The starting design was a nanobody (VHH) that sat against a largely helical face of an Rrf2 family transcriptional regulator from the FCB group.

Target: MPSPVSIPESVSLAVHALVRMAAERDSVLKLGDLMVRPGSMDHLSKVMQKLVAAGMVSSRRGRSGGFLLAVDPSDIRLMDVWIALEGTFQSAVCPFAGRGCSMRECVFGTVASDAAHLIGDYFSRTTVADLAGLFMGKGN

Starting nanobody: EVQLVESGGGQVETGGSLRLSCQASGSVSSIQYTAWFRQRPGKEREFVATIFRDGSFTTYGSSVKGRFTISRDNAKSTVYLQMNSLKPEDTAVYYCYAFGTGGRSWGQGTQVTVSS

In silico complex, binder last:
């Protein structure tokens, strides 16, 4: 079984990029500067386009261009990032998603939806500024 | 474009209740979720509660859980915050926030004052 916690790759790429831009607010950062995983360039490019469309990121045109935050990082909530990338947030989670289930009650009880709620709670109360502040004071 | 207008703020004694309203207008179908934030004197704005338009997800800040209830009336494009068992620490300007495919919007804020 893969990890029981599944944050979409798009959301993970977006949050890492936004935190990096928040930590280096005075710099226009290129797509390559924002890449955190080898082989993610095409996906990151699409993610950045969605963040621009959502008004969180500004892009500079041209070969020497790049990206910078369009708004204060304290105004970028992680839930907004999730919605901008995925369109929805699912708190009711079922391993048989898309196929259906004949059970009246889930045999796993509420554990999957409880985990999703924990993620949703964190994303609802956390900003990009909160994450950038945690890393900027650390030497390690 | 979405516009948000808060109402229902005011003064109330400790232990009392208030209900805030946030009415949305404009491209209201673009809203995915609505939230309440508050700013206490001298403090940064803090999260209070969130409700999704389809009812799929609701959560609360730890300081208000069990005392505040967020709810929605989609027919009126309105989200409510029922605040019970109010404490002086709840004194703040309360802001409505919405996010969705049409972007983000903030209301102007409404003052809540809880006296001893």
């Amino acid at each position: 079984m893969p990890s029981p916690v599944s944050i979409p790759e798009s959301v993970s790429l977006a949050v890492h990029a936004l935190v990096r831009m928040a930590a280096e607010r005075d710099s226009v950062l290129k797509l390559g500067d924002l890449m955190v995983r080898p082989g993610s360039m095409d996906h990151l490019s699409k993610v950045m386009q969605k963040l621009v469309a959502a008004g969180m990121v500004s892009s500079r045109r041209g070969r020497s261009g790049g990206f910078l935050l369009a708004v204060d990082p304290s105004d970028i909530r992680l839930m907004d990032v999730w919605i901008a990338l995925e369109g929805t947030f699912q708190s009711a989670v079922c391993p048989f998603a898309g196929r259906g289930c004949s059970m009246r009650e889930c045999v796993f009880g509420t554990v999957a939806s409880d985990a999703a709620h924990l993620i949703g709670d964190y994303f609802s109360r956390t900003t990009v500024a909160d994450l950038a502040g945690l890393f900027m004071g650390k030497g390690n | 474009e979405v516009q948000l207008v808060e109402s229902g703020g005011g003064q109330v004694e400790t232990g009392g209740s208030l209900r805030l309203s946030c009415q949305a207008s404009g491209s209201v179908s673009s809203i995915q979720y609505t939230a309440w934030f508050r700013q206490r004197p001298g403090k940064e704005r803090e999260f209070v509660a969130t409700i999704f338009r389809d009812g799929s997800f609701t959560t609360y800040g730890s300081s208000v859980k069990g005392r505040f209830t967020i709810s929605r009336d989609n027919a009126k494009s309105t989200v409510y915050l029922q605040m019970n068992s109010l404490k002086p620490e709840d004194t703040a300007v309360y802001y409505c926030y919405a996010f969705g495919t049409g972007g983000r919007s903030w209301g102007q804020g409404t003052q809540v004052t809880v006296s001893s």

All structures and binding outcomes here were computed, and none was measured experimentally. Numbering runs sequentially along each chain, with no antibody scheme.

The binder's Y33 (CDR1), F52 (CDR2) and F99 (CDR3) gathered around target I83, while Y33 and Y97 hydrogen bonded to target D80. CDR2 also reached the target's F89 loop and H117 helix, and framework aromatics leaned on target R77, S124 and R125. Each variant was made from the best design so far, the parent sequence.

The first variant was Y33K+T58Q+F99E+R104K, which, per the model, probably lowered affinity greatly. No reliable pose emerged. In the parent, Y33 and F99 had covered target M79, I83 and M56, so the changes brought charges to a greasy patch, including a glutamate near target D80. That was a plausible cause, though it could not be separated from the changes at 58 and 104.

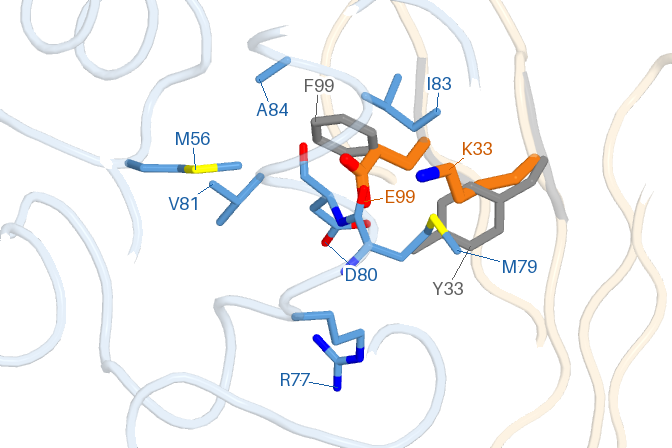
Y33K and F99E laid onto the parent pose near target M56, M79, D80 and I83, with old side chains gray, new ones orange and target residues blue. Each close-up shows one of several predicted models, with close polar atoms joined by dashes; the text follows the consensus of the predictions, so the two can differ.

In this binder, V28T+Q32K+F52N+D54E was predicted to reduce binding sharply, and its placement was uncertain. V28 and D54 had made no lasting contacts, so suspicion fell on Q32, which had hydrogen bonded to the target's G87 backbone, and F52, whose hydrophobic surroundings may have suited asparagine poorly.

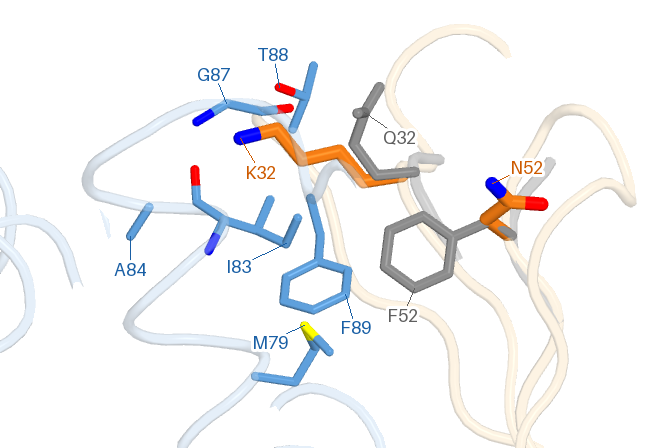
Q32K and F52N laid onto the parent pose near target M79, I83, G87 and F89.

With F52L+S56T+F99K+R104M, modelled binding suffered badly. There was no trustworthy pose to read, but F99K replaced a ring lying against target M56 and I83 with a charged, flexible chain. Target D80 was nearby as a possible partner for lysine, yet any attraction evidently failed to rescue the combination.

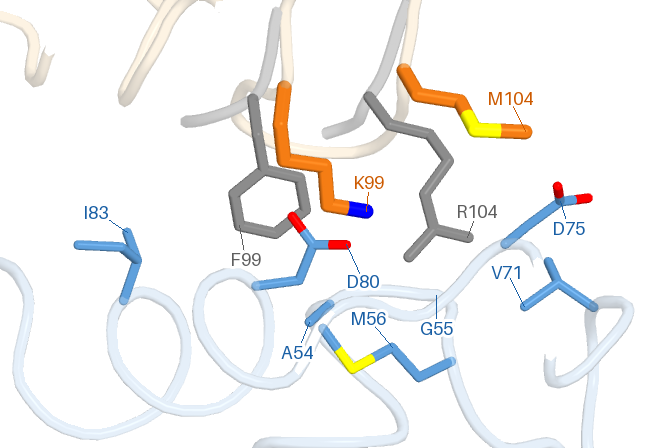
F99K and R104M near target M56, V71, D75, D80 and I83.

Against the target, the Q32T+Y33K form was predicted to perform far worse than the parent sequence. It could not be placed reliably either. Both CDR1 residues had touched target I83 and supplied hydrogen bonds. Threonine may have been too short to reach the target's G87 backbone, and lysine lacked tyrosine's flat packing surface.

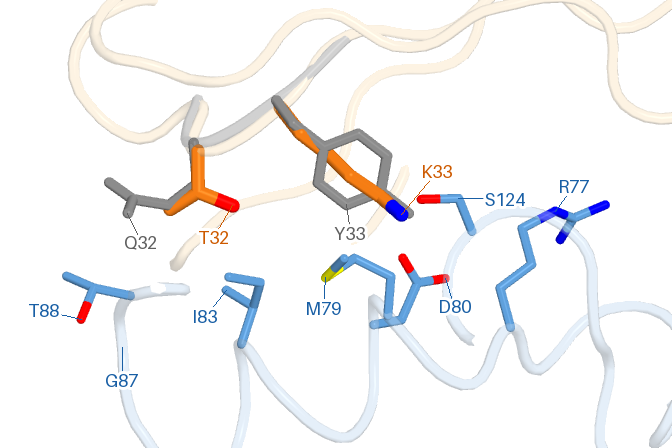
Y33K and Q32T laid onto the parent pose near target M79, D80, I83 and G87.

The model suggested that Y33Q+F57Q+Y97W+F99Y lowered affinity steeply, leaving the pose unresolved. The glutamines removed rings that had both rested on target M79, with F57 also spanning target F89, H117 and G120. Positions 97 and 99 stayed aromatic but grew, so crowding around target D80 was another possibility.

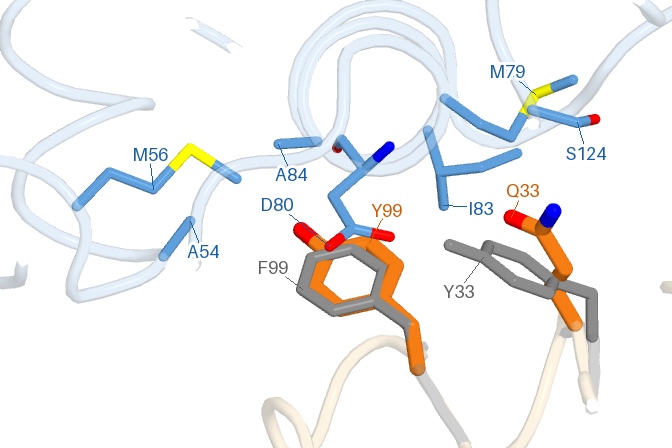
F99Y and Y33Q laid onto the parent pose near target M56, M79, D80 and I83.

On its own, Y33H reduced predicted binding. Histidine kept the hydrogen bond to target D80 but lost the packing against M79 and I83. This suggested that tyrosine did two jobs, with its hydroxyl serving the carboxylate and its ring covering the hydrophobic neighbours, and that the hydrogen bond alone was not enough.

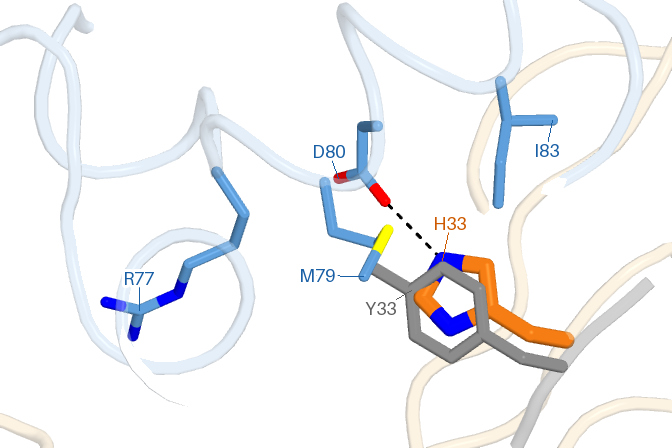
Y33H near target R77, M79, D80 and I83.

As for Y33T+F52M+F57M+R104Q, computed binding suffered heavily. The nanobody shifted, and T33 hydrogen bonded to target R77 instead of D80. M52 only grazed target F89, while M57 held target H117 and G120 but let go of the loop. The binder's hydrogen bonds to target G87 and S91 also went, as did W106's contact with target R77. Together, the original rings had probably helped fix the orientation.

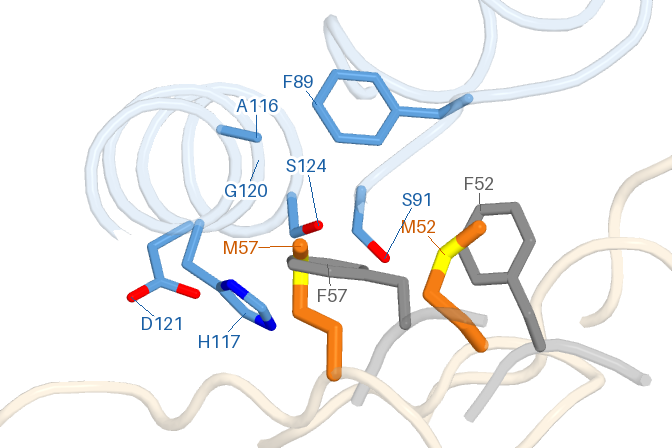
F57M and F52M near target F89, S91, H117 and G120.

The F52V form performed better than the parent sequence in the prediction, and it became the new parent. Phenylalanine had lain against target M79, I83 and F89, whereas valine merely brushed F89, so the contacts did not explain the gain. Perhaps a compact hydrophobic side chain let the neighbouring residues settle more comfortably.

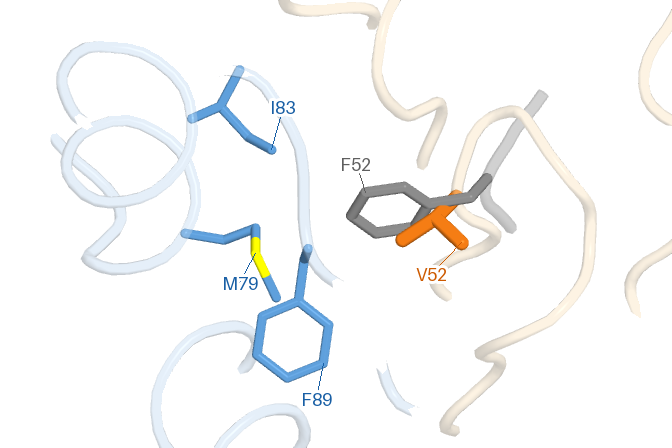
F52V near target M79, I83 and F89.

Per the model, R53S+G55N+F57W+G102R probably boosted affinity, and all four changes were carried forward. W57 kept the phenylalanine's contacts and extended to target A116, as suited a larger ring lying between loop and helix. N55 gained a hydrogen bond to the target's F89 backbone, and the unchanged binder D54 gained one to target T88. S53 and R102 had no persistent contacts, which made N55 and W57 the likelier contributors, although neither was tested alone.

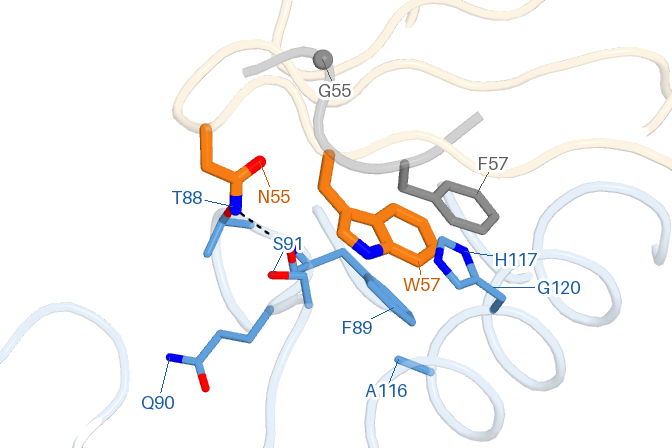
F57W and G55N near target T88, F89, S91, A116 and H117.

In this background, Y33H+W57F+Y97S+F99L greatly reduced predicted binding. H33 retained the tyrosine's contacts this time, but S97 no longer reached target D80, L99 lost target M56, I83 and A84, and F57 traded target A116 for M79. The pose moved, breaking hydrogen bonds to target H117 and S124. New contacts, including a salt bridge from binder R45 to target D75, apparently did not compensate.

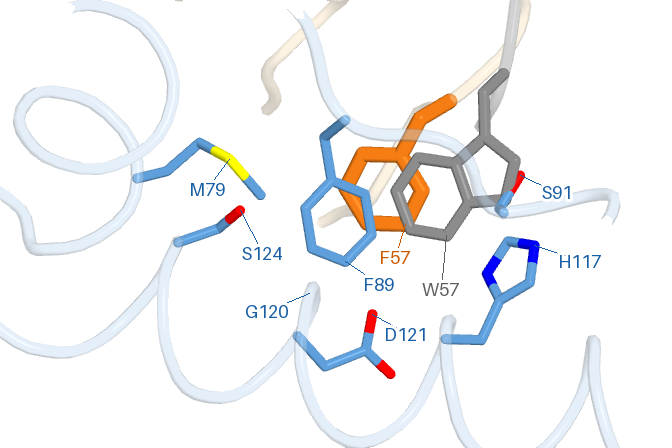
W57F near target M79, F89, S91, H117 and G120.

With T58A, modelled binding was essentially unaffected, and the parent sequence stayed as it was. Position 58 hydrogen bonded to target H117 through its backbone, which alanine could do as well as threonine.

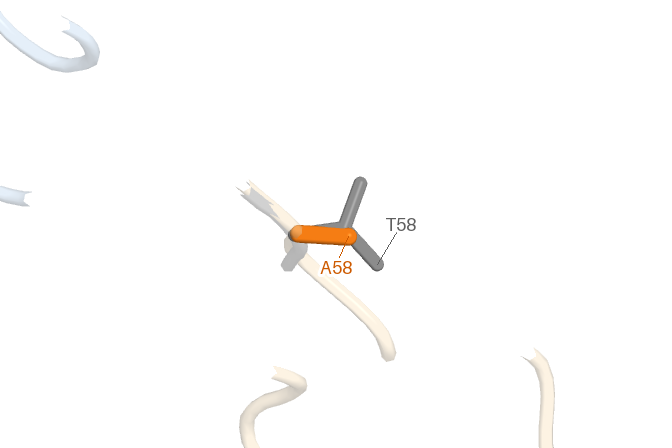
T58A, with no target residue near enough to be drawn.

Against the target, the T58A+G100L form was predicted to outperform the parent sequence, and both changes were kept. A58 preserved the backbone bond, and L100 made no steady contact itself. However, binder R102 now hydrogen bonded to the backbone of target V52 and A53, and binder D54 settled against target T88. Since T58A alone had been neutral, G100L was the likely driver, perhaps because replacing a flexible glycine held CDR3 in a useful shape.

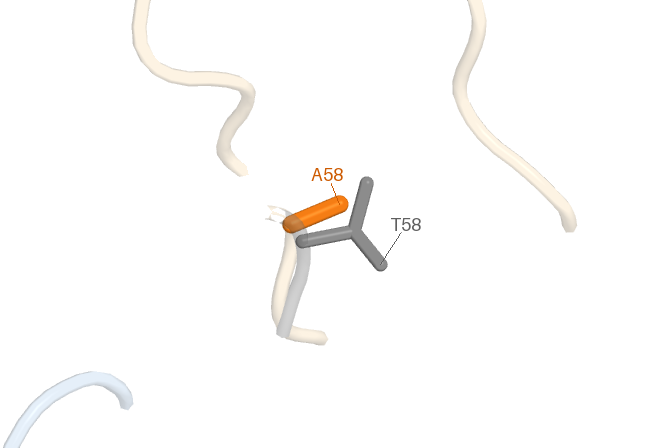
T58A in the paired variant, with no target residue within drawing range.

By the model's estimate, reverting the binder with V52F probably lowered affinity, so valine stayed. The ring regained its packing on target M79, I83 and F89, but binder Y33 lost packing against target D80, as did binder D54 against target T88. This agreed with the earlier swap in the opposite direction and suggested that bulk here came at the neighbours' expense.

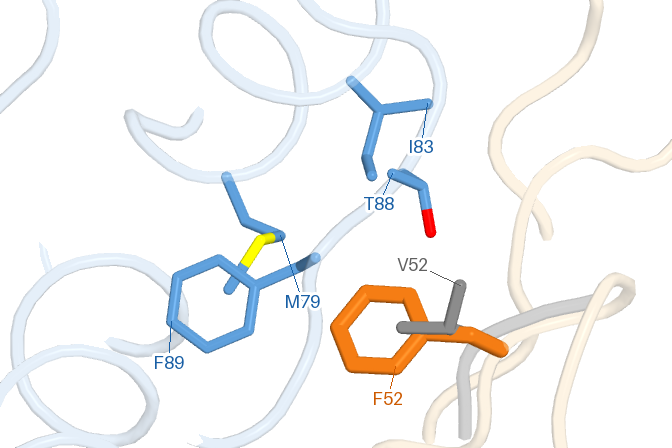
Binder V52F near target M79, I83, T88 and F89.

In this binder, N55L+A58L+F99L+R102K was expected to reduce binding severely. Leucine could not replace N55's hydrogen bonds to target T88 and F89, and L58 lost the backbone bond to target H117. L99 gave up target M56 and A84, while K102 only skimmed the stretch where arginine had bonded to the backbone. CDR2 and CDR3 both lost contacts, so no single change could be blamed.

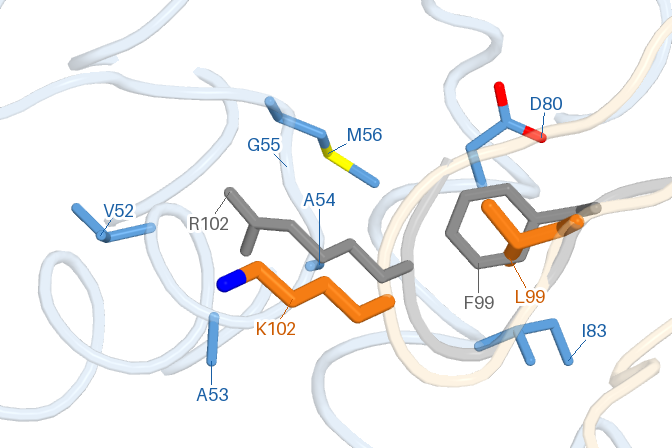
F99L and R102K near target V52, A53, M56, D80 and I83.

When it came to D54Y+Y97W, predicted binding fell a long way, with no dependable pose. Binder D54 had hydrogen bonded to target T88, and Y97 to target D80. Both replacements were bulkier and would have presented their polar groups differently, so either might have spoiled the fit.

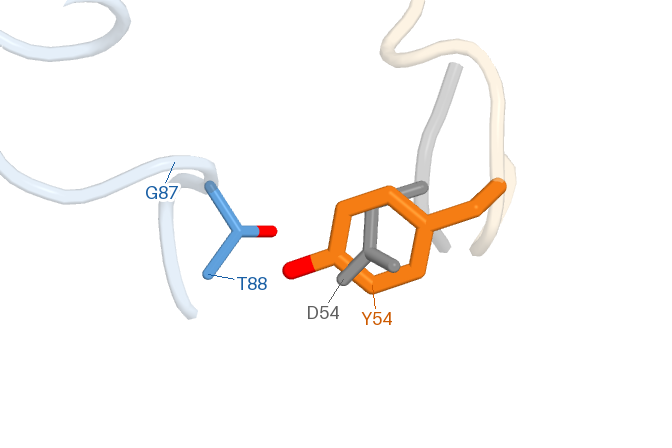
D54Y laid onto the parent pose near target G87 and T88.

The Y33N form performed far worse than the parent sequence in the model, and its position on the target was unclear. Asparagine was presumably too short and polar to cover target M79 and I83 while reaching D80, as tyrosine had done.

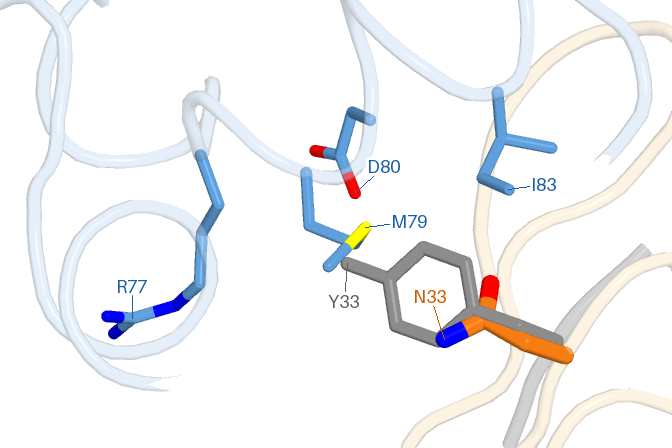
Y33N laid onto the parent pose near target R77, M79, D80 and I83.

The best design overall was the starting nanobody with F52V+R53S+G55N+F57W+T58A+G100L+G102R. It was predicted to bind far better than the start, with a confidently modelled interface.

Final nanobody: EVQLVESGGGQVETGGSLRLSCQASGSVSSIQYTAWFRQRPGKEREFVATIVSDNSWATYGSSVKGRFTISRDNAKSTVYLQMNSLKPEDTAVYYCYAFLTRGRSWGQGTQVTVSS

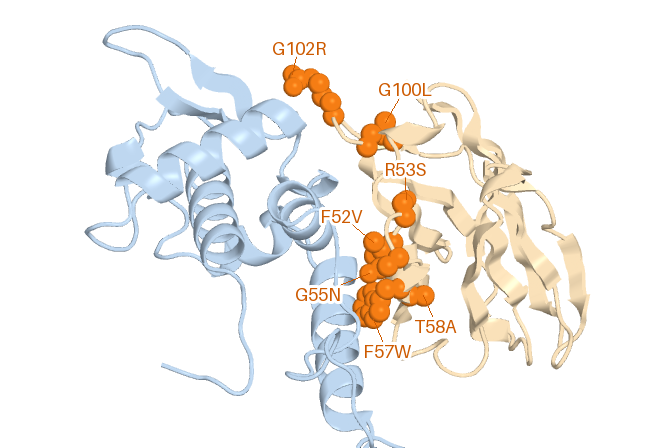
The whole final complex, with the target pale blue, the binder pale orange and side chains that differ from the start as orange spheres.

For this target, the predictions favored an aromatic core on the binder: Y33 and F99 covering the hydrophobic patch around target I83, with Y33 and Y97 hydrogen bonding to target D80 and R104 forming a salt bridge to it. The evidence was firmest for Y33, since the others were only changed in combinations. In CDR2, they favored a small hydrophobic valine at 52, polar D54 and N55 facing target T88 and F89, and a broad aromatic at 57, while alanine sufficed for the backbone contact at 58. In CDR3, they favored leucine at 100 together with an arginine at 102 that could reach the target backbone. Framework F37 and F47 supported the interface but were never varied.

The predictions argued against shrinking binder position 33 or restoring the ring at 52. With less certainty about the individual causes, they also disfavored combinations that put charge at 33 or 99, removed the ring at 57 or 99, or replaced the hydrogen bonding side chains at 54, 55 and 97.